The target is a bacterial CbrC family protein.

Target sequence: MRTYKYFDNVKKNAVFTEQACQFCGSKNDCLEGVYFEKNNIESVCVECLAQSKTSVYIPDEIQSKIVRDRIKKVGELSITPPVAWVQSNEWPVCCDDYMKYIGEWEKTDFINQSSHEEYINYFKKLLDKKMLERIDDIETLIEDLGYDSVAYAFRCIYCNKITIVCQDY

Starting binder sequence: MSREDRKKARKMVTLGNSFVVNLERERGYVLTEDEKADLRAYLFAEAEEALAEGREDFLGEVRAYFRSQ

Predicted starting complex, target first:
């Protein structure tokens, strides 16, 4: 299985389709056609994406978060399997590089990663300040992960900081 | 609705949002955050109804809808 700079465990964390790759006809590891450059992309296998047969659309506001080597880093992200955002693309940056997506987290993940006493405080620490200020009831949100809300977890490839991006629908 | 049904409904929201992103780029028109929230709620309700009726290809239905727009 191909490894990615910005995406961990593609088999578990990417969104696949049963539809054969529209570029090569392979039925292996075909990504669901979301957030690609064109709306007529319904299925693309990981190998065709790596060969740039198509690319993932990276919004200008996500590109502008990178200071050094932006073209290279954005280019790498654009051939990385997309995250299935339910709202906007909010791919986080740490140490002037995109963070590595490590999957969706739910209440049990926060309990397992925190010390026994304070999984709610652990969850709070992983949110950026703007997001934390918008949350009325953190306990209700953490219970709702995997139902009406999603927590996308990311790890910095340099300092190992974890950041959580929450979205609801 | 079951947890698995909610995950299926979520895919419909994701697909609809993906189409909106590309339509905004193509037309130079940007939906407000309230309009995007309304769309998400609409797509989730449509997915919930499709699942209750036993329809299996509601992702294809979403694609067909947006292509007709």
């Amino acid at each position: 299985m191909r490894t990615y700079k910005y995406f961990d465990n593609v088999k578990k964390n990417a969104v696949f389709t049963e539809q054969a790759c529209q570029f090569c006809g392979s039925k292996n590891d075909c990504l669901e056609g979301v957030y690609f450059e064109k709306n007529n992309i319904e299925s693309v296998c990981v190998e065709c994406l790596a060969q740039s047969k198509t690319s993932v659309y990276i919004p200008d506001e996500i590109q502008s978060k990178i200071v050094r080597d932006r073209i290279k880093k954005v280019g790498e992200l654009s051939i990385t399997p997309p995250v299935a955002w339910v709202q906007s693309n909010e791919w986080p940056v740490c140490c002037d590089d995109y963070m590595k997506y490590i999957g969706e987290w739910e209440k049990t993940d926060f309990i397992n990663q925190s010390s026994h006493e304070e999984y709610i405080n652990y969850f709070k620490k992983l949110l950026d300040k703007k997001m934390l200020e918008r949350i009325d009831d953190i306990e209700t949100l953490i219970e709702d992960l995997g139902y009406d809300s999603v927590a996308y977890a990311f790890r910095c490839i340099y300092c190992n900081k974890i950041t959580i991006v929450c979205q609801d629908y | 609705m079951s947890r698995e049904d909610r995950k299926k409904a979520r895919k419909m929201v994701t697909l609809g949002n993906s189409f909106v992103v590309n339509l905004e780029r193509e037309r130079g028109y940007v939906l407000t955050e309230d309009e995007k929230a309304d769309l998400r709620a609409y797509l989730f309700a449509e997915a919930e109804e499709a699942l209750a009726e036993g329809r299996e290809d509601f992702l294809g239905e979403v694609r067909a809808y947006f292509r007709s727009q």

All structures and binding outcomes here are computed predictions, with no measured affinities behind them.

What happens with T14W in the binder's first helix and F44W in its second?

Predicted affinity falls. Trp14 reaches target Val15 and hydrogen-bonds to the Ala84 backbone, but gives up the packing of Thr14 against target Tyr35. Trp44 rests on target Tyr169 as Phe44 does, while binder Arg40 loses that contact. The larger rings may crowd this surface. The starting design remains the parent, the best design so far, on which each variant is built.

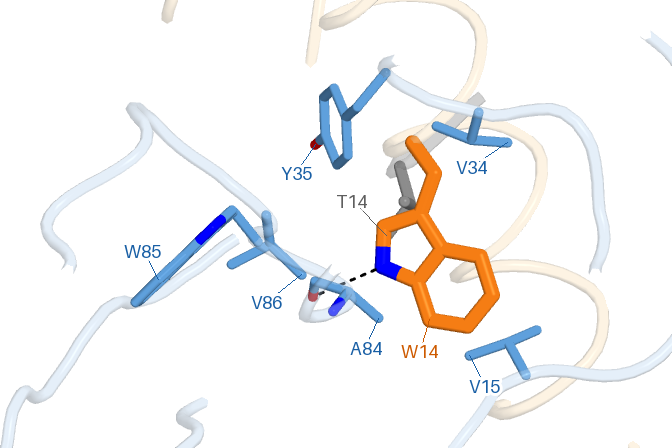
T14W is shown near target Val34, Tyr35 and Ala84, with the old side chain gray, the new one orange and target residues blue. These views use one predicted model apiece and draw its polar contacts as dashes; some don't hold up in repeat predictions, and the text doesn't count them.

How do K11M and N17E, both in the first helix, fare?

Predicted affinity is essentially unchanged. Met11 sits against target Val15, which Lys11 only grazes. Glu17 keeps contact with target Tyr35 and Gln87 but lacks the hydrogen bonds of Asn17, so those bonds may be dispensable or offset by gains nearby. The parent stays.

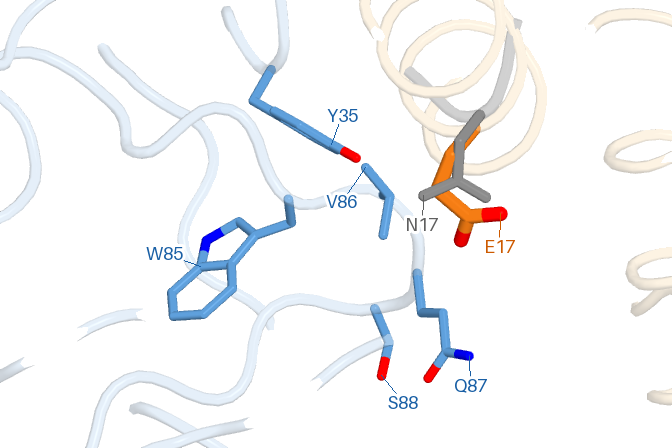
N17E is shown with target Tyr35 and Gln87.

What do L15S and V21W do in the same helix?

The variant ranks far worse, and its position on the target cannot be modelled reliably. In the parent, Leu15 brushes target Gly33 and Val34, and Val21 lies against target Tyr57. Losing a nonpolar side chain or adding a bulky ring could each disturb the fit. Neither replacement is kept.

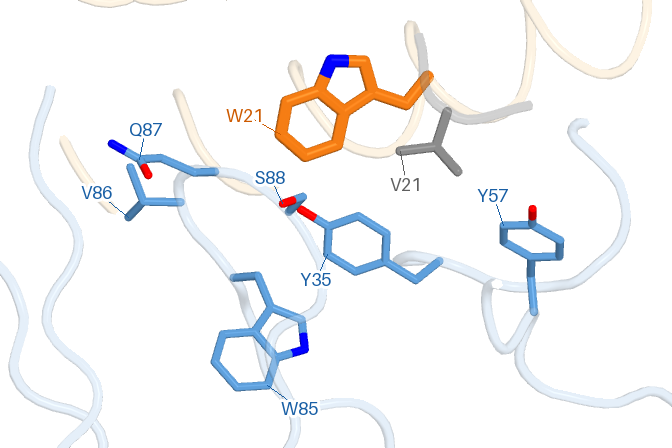
V21W is shown with target Tyr35, Tyr57 and Gln87.

What follows from S18A in the first helix and R67P in the third?

Predicted affinity falls sharply, leaving no dependable model of the complex. The parent's Ser18 hydrogen-bonds to the backbone of target Tyr35, and its Arg67 forms a salt bridge with target Glu42. The new side chains can do neither, and proline also tends to break helices. The parent is retained.

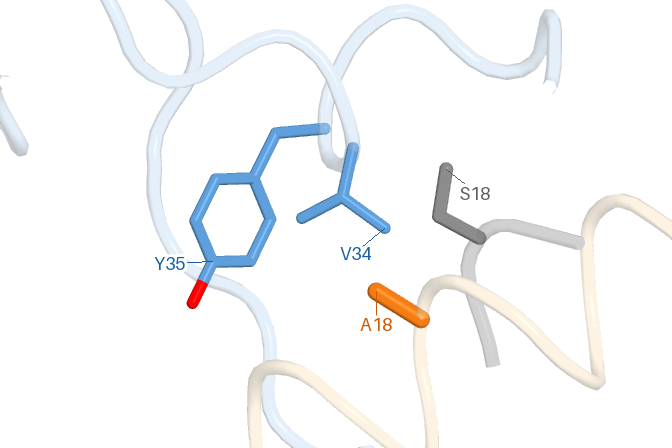
S18A is shown beside target Val34 and Tyr35.

And if S18A is paired with F66Y in the third helix?

This variant is predicted to bind more tightly and becomes the parent. Ala18 loses the serine hydrogen bond but still nestles against target Val34 and Tyr35, a patch that plausibly suits a methyl group. Neither Phe66 nor Tyr66 holds a target contact. The credit cannot be divided, but alanine is evidently tolerated, which points to R67P as the previous variant's problem.

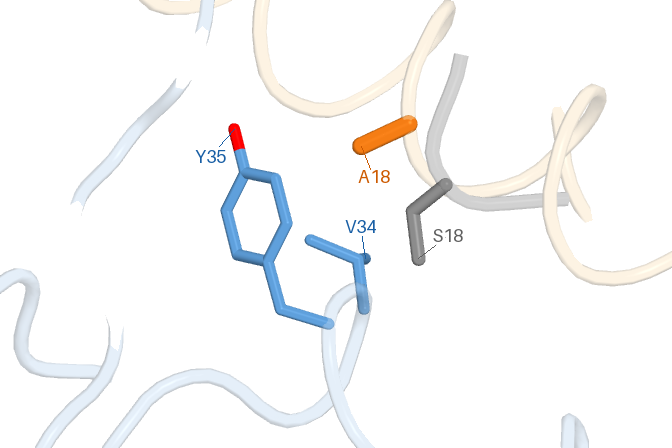
S18A is shown beside target Val34 and Tyr35.

How does the first helix respond to K7H, R10H, T14L and R25W?

The predicted effect is strongly negative, and the binding arrangement becomes uncertain. In the parent, Lys7 pairs with target Glu106, Arg10 and Arg25 hydrogen-bond to the backbones of target Tyr147 and Glu37, and Thr14 meets target Ala84 and Val86. Removing three long, positive side chains probably suits this acidic surface poorly. The variant is dropped.

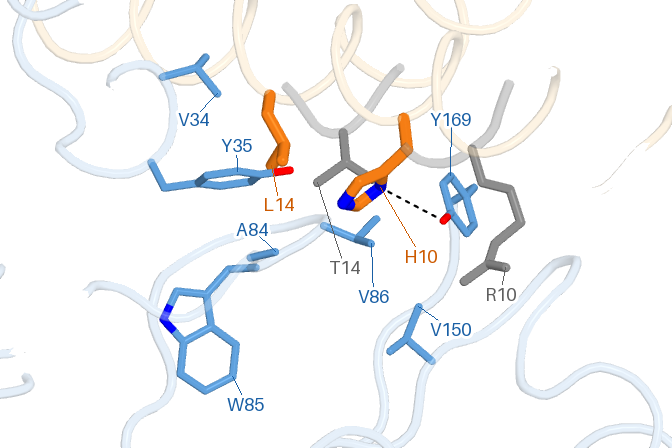
R10H and T14L are shown with target Ala84, Val86 and Tyr169.

What about K11R, N17F, V20I and E26D along that helix?

Predicted affinity drops steeply, so the parent stands. Arg11 and Ile20 make no lasting target contact, and Phe17 cannot reproduce the hydrogen bond from Asn17 to the target Val86 backbone. The shorter Asp26 still bonds to target Asn39 but no longer to its backbone. Binder Asn22 and Arg25 also lose backbone bonds to target Phe36 and Glu37.

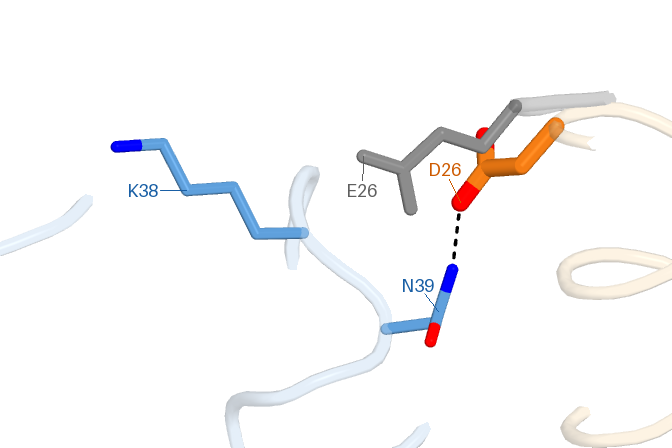
E26D is shown with target Lys38 and Asn39.

Where do N17A in the first helix and D34E in the second lead?

The variant ranks better and is the new parent. Ala17 gives up the bond to the target Val86 backbone, and binder position 34 stays clear of the target with either side chain. The contacts do not explain the gain, though both new residues generally favor helices more than the old ones.

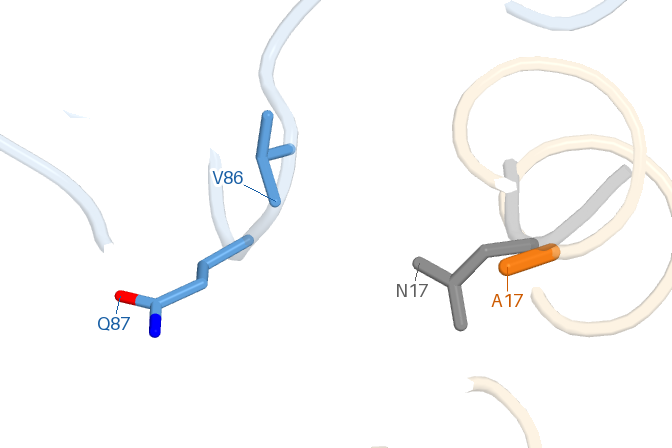
N17A is shown near target Val86 and Gln87.

What is the effect of A18T with R40G in the second helix?

The binder is predicted to bind much more weakly, and both replacements are discarded. Thr18 still meets target Val34 and Tyr35, but binder Asn22 loses its bond to the target Phe36 backbone. Gly40 forfeits the arginine's light contacts around target Val86 and Tyr169. Threonine's branch may shift the first helix, while glycine may loosen the second.

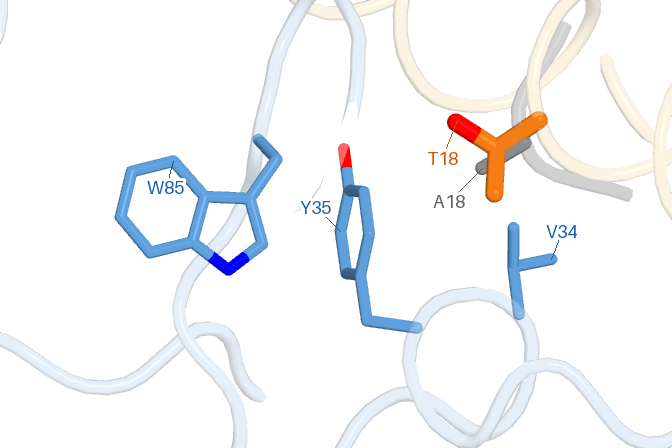
A18T is shown with target Val34, Tyr35 and Trp85.

How does A18M fare together with E26F?

It ranks far worse, leaving the parent in place. Met18 occupies the same patch on target Val34 and Tyr35, while Phe26 trades hydrogen bonds to target Asn39 for packing on Lys38 and Asn39. Binder Asn22 again loses its backbone bond, hinting that position 18 needs to be small, although neither variant tests that alone.

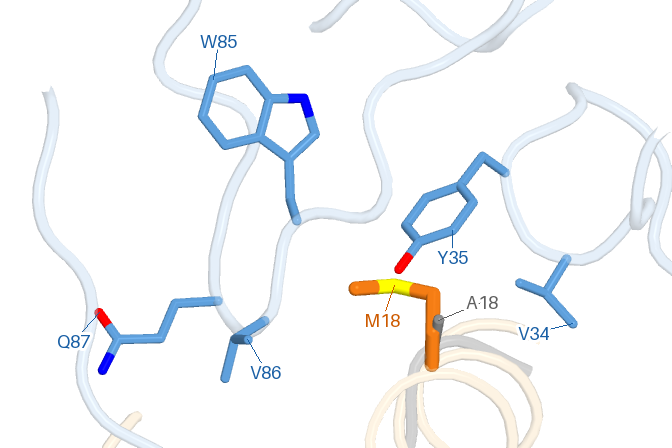
A18M is shown with target Val34, Tyr35 and Val86.

What comes of E26Q with E33D in the second helix?

Predicted affinity holds about level, and the parent is unchanged. Gln26 has the reach of glutamate and hydrogen-bonds to the backbones of target Glu37 and Asn39, apparently serving this loop equally well. Asp33 loses only a glancing contact with target Ser88.

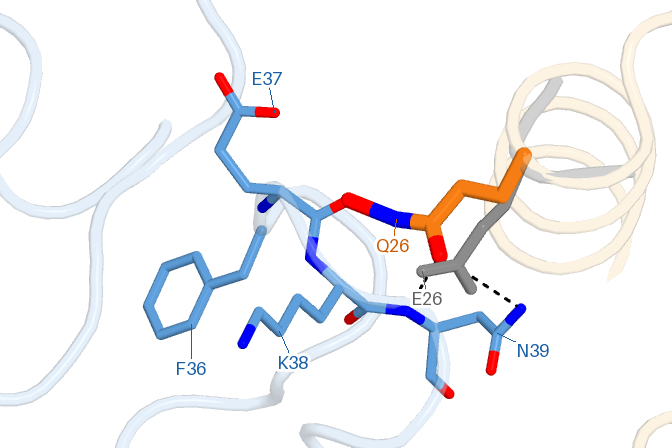
E26Q is shown with target Glu37, Lys38 and Asn39.

What do A9L, G16A and E24N in the first helix do alongside E56P in a loop?

Predicted affinity rises, and all four are carried forward. None of these positions holds a target contact before or after. Elsewhere, binder Arg3 gains a bond to the target Glu143 backbone, and Arg40 settles against target Val86 and bonds to its backbone. Alanine replacing a helical glycine, or proline stiffening a loop, might steady the binder, but the contributions cannot be separated.

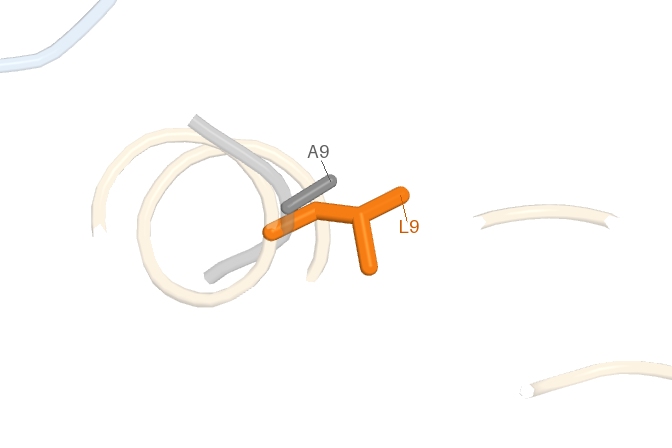
A9L is shown, with no target residue close enough to draw.

How about K11H, T14I and E26L, plus K36Q in the second helix?

The predicted effect is large and negative, so the parent is kept. His11 touches target Val15 in place of the salt bridge Lys11 now makes with target Glu104. Leu26 cannot hydrogen-bond to target Asn39, and Gln36 loses the lysine's bonds to target Gln87 and Ser88. Ile14 adds packing on target Tyr169, apparently too little compensation.

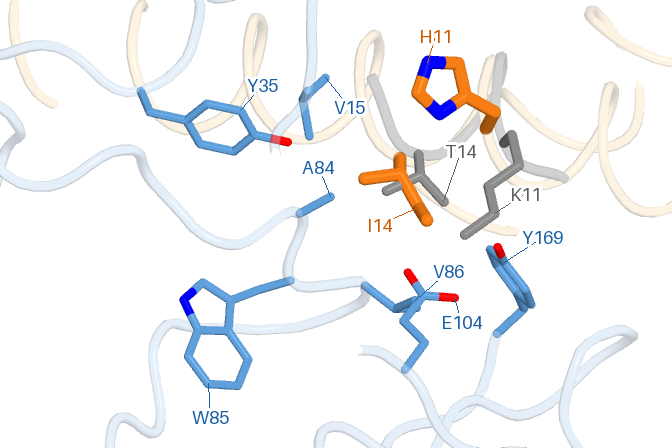
T14I and K11H are shown with target Val15, Val86, Glu104 and Tyr169.

What happens with K11L and E33Q?

The variant is predicted to bind more weakly and is set aside. Leu11 exchanges the salt bridge with target Glu104 for contact with target Val15. Gln33 lacks the hydrogen bonds Glu33 makes to target Gln87 and Ser88. Earlier variants tolerate Met11 and Asp33, perhaps because their parents lack these interactions.

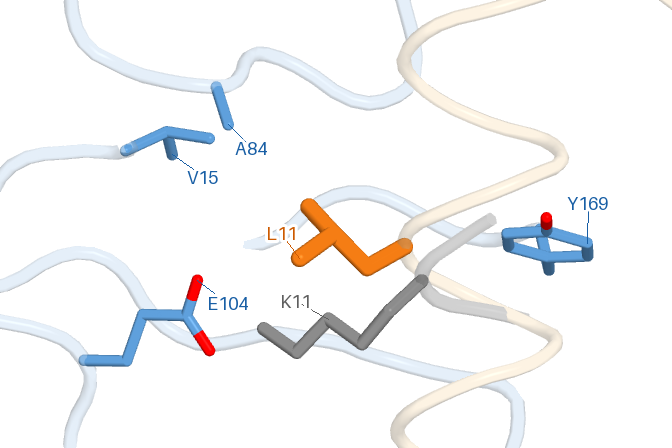
K11L is shown with target Val15 and Glu104.

What results from R6Q and R25Y, with L59V and R63K in the third helix?

This combination ranks far below the parent and is not kept. Neutral Gln6 loses the salt bridge to target Asp148. Tyr25 reproduces neither the arginine's bonds to the target Phe36 and Glu37 backbones nor its packing on Tyr57. Val59 sheds only a faint contact, and Lys63 keeps salt bridges to target Glu32 and Glu42, making the first two replacements likelier causes.

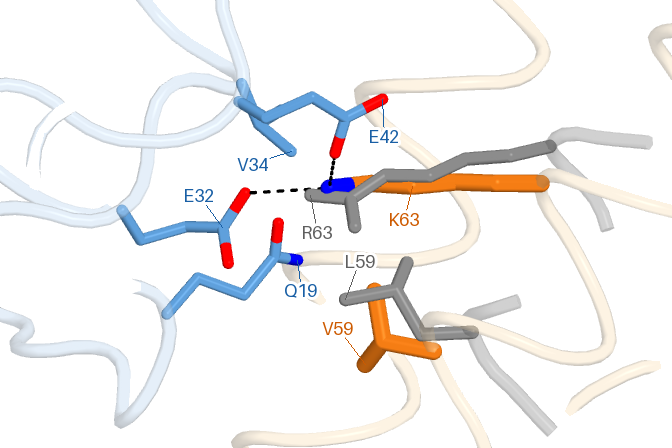
R63K and L59V are shown with target Glu32, Val34 and Glu42.

How do K7H, L15N, R40L and R63K act together?

Predicted affinity falls a long way, and the parent remains. His7 loses the salt bridge to target Glu106, and Asn15 swaps packing on target Val15 and Glu32 for a hydrogen bond to Glu32. Leu40 cannot make the arginine's bonds to the target Val86 and Asp168 backbones. This time Lys63 pairs only with target Glu42.

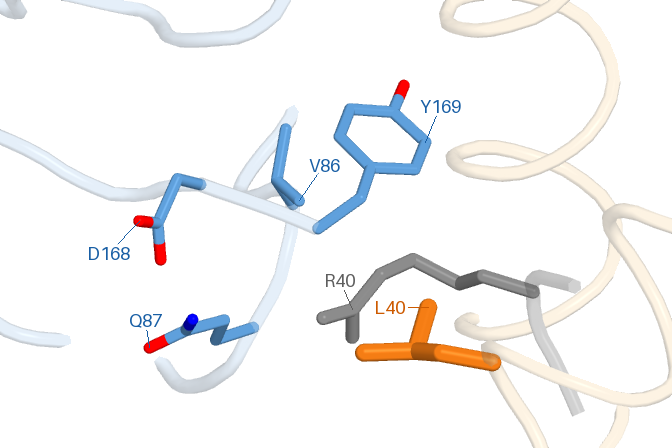
R40L is shown with target Val86, Asp168 and Tyr169.

What of F19L, E33V, R40I and R67K, spread across all three helices?

Much weaker binding is predicted, so none is adopted. Leu19 gains contact with target Val34, but Val33 loses the bonds to target Gln87 and Ser88. Ile40 still lies on target Tyr169 without making the backbone bonds, suggesting that packing alone is insufficient there. Despite keeping its charge, Lys67 loses the salt bridge to target Glu42.

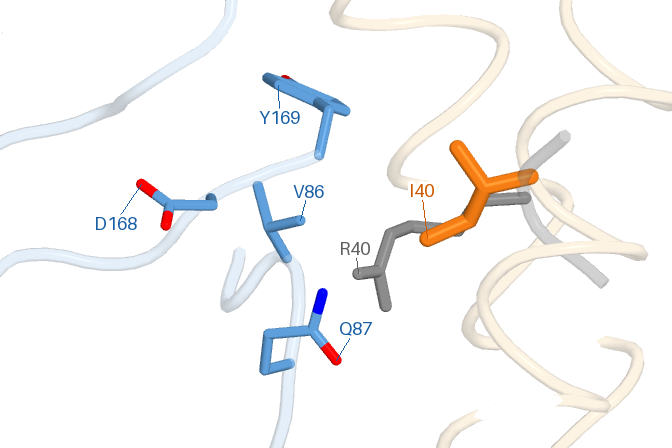
R40I is shown with target Val86, Asp168 and Tyr169.

What do E4H, R6K and L23M in the first helix do with K36E?

The variant ranks much worse and is discarded. Lys6 preserves the salt bridge to target Asp148, and Met23 the packing on target Asn39. However, His4 loses a hydrogen bond to target Tyr147, and the charge reversal at position 36 removes bonds to target Gln87 and Ser88. Binder Glu33 and Arg40 lose bonds too, suggesting that the second helix's contacts depend on one another.

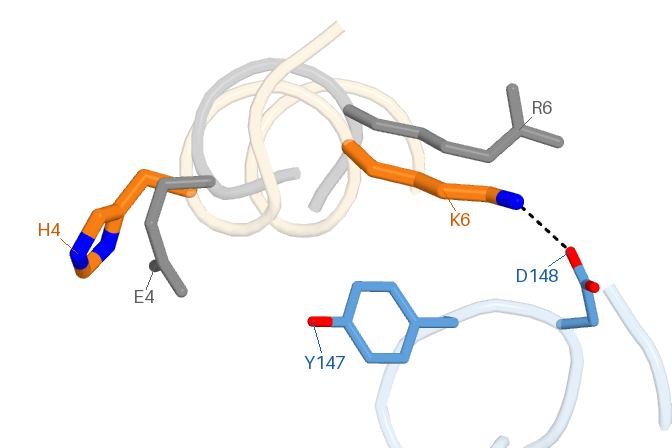
R6K and E4H are shown with target Tyr147 and Asp148.

How do R10A and N22K in the first helix fare?

Predicted affinity falls greatly, and the parent stays. Ala10 still touches target Tyr169 but loses the salt bridge to Asp148. Lys22 bonds to the backbones of target Gly33, Val34, Phe36 and Lys38, while binder Arg25 loses its bond to the target Glu37 backbone. Extra hydrogen bonds at one position need not improve the whole interface.

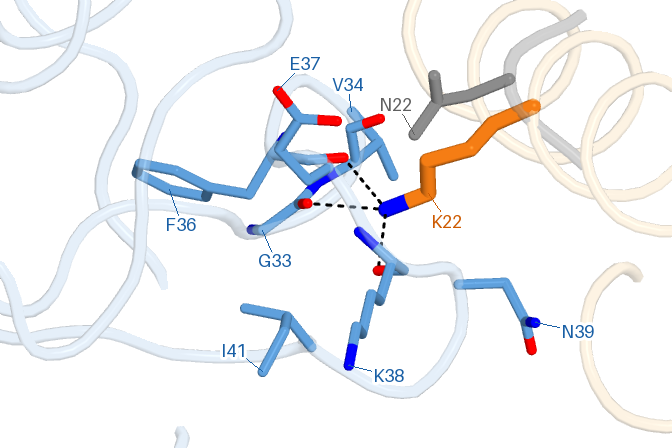
N22K is shown with target Gly33, Val34, Phe36 and Lys38.

The best design carries S18A, F66Y, N17A, D34E, A9L, G16A, E24N and E56P. It ranks far better than the start, with a confidently predicted interface.

Final binder sequence: MSREDRKKLRKMVTLAAAFVVNLNRERGYVLTEEEKADLRAYLFAEAEEALAEGRPDFLGEVRAYYRSQ

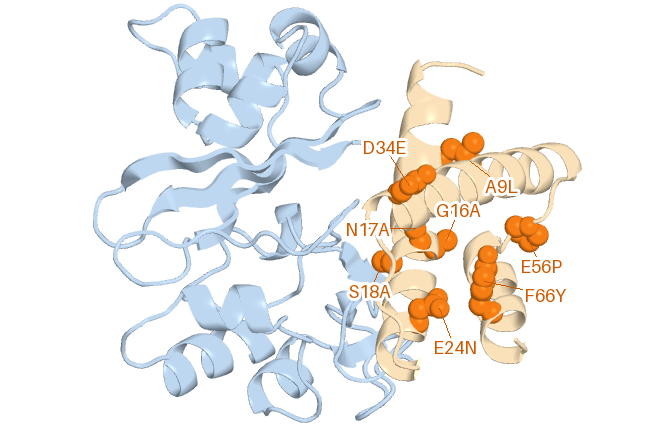
The final complex shows the target in pale blue, the binder in pale orange and side chains that differ from the start as orange spheres.

Every variant combines replacements, so preferences at single positions are inferences. The predictions favor positive side chains facing the target's acids: binder Arg6 and Arg10 at Asp148, Lys7 at Glu106, Lys11 at Glu104, Arg63 at Glu32 and Glu42, and Arg67 at Glu42.

They favor compact binder residues against the target's nonpolar patch, with Thr14 on Ala84 and Val86, and Ala18 on Val34 and Tyr35. The target stretch from Phe36 to Asn39 suits hydrogen bonds from binder Asn22, Arg25 and Glu26 or Gln26. Binder Glu33, Lys36 and Arg40 serve the same role along target Val86 to Ser88.

The predictions disfavor added bulk at binder positions 14 and 18, proline at 67, and trading these salt bridges and hydrogen bonds for nonpolar packing. Away from the interface, they favor replacements that plausibly steady the binder's own fold.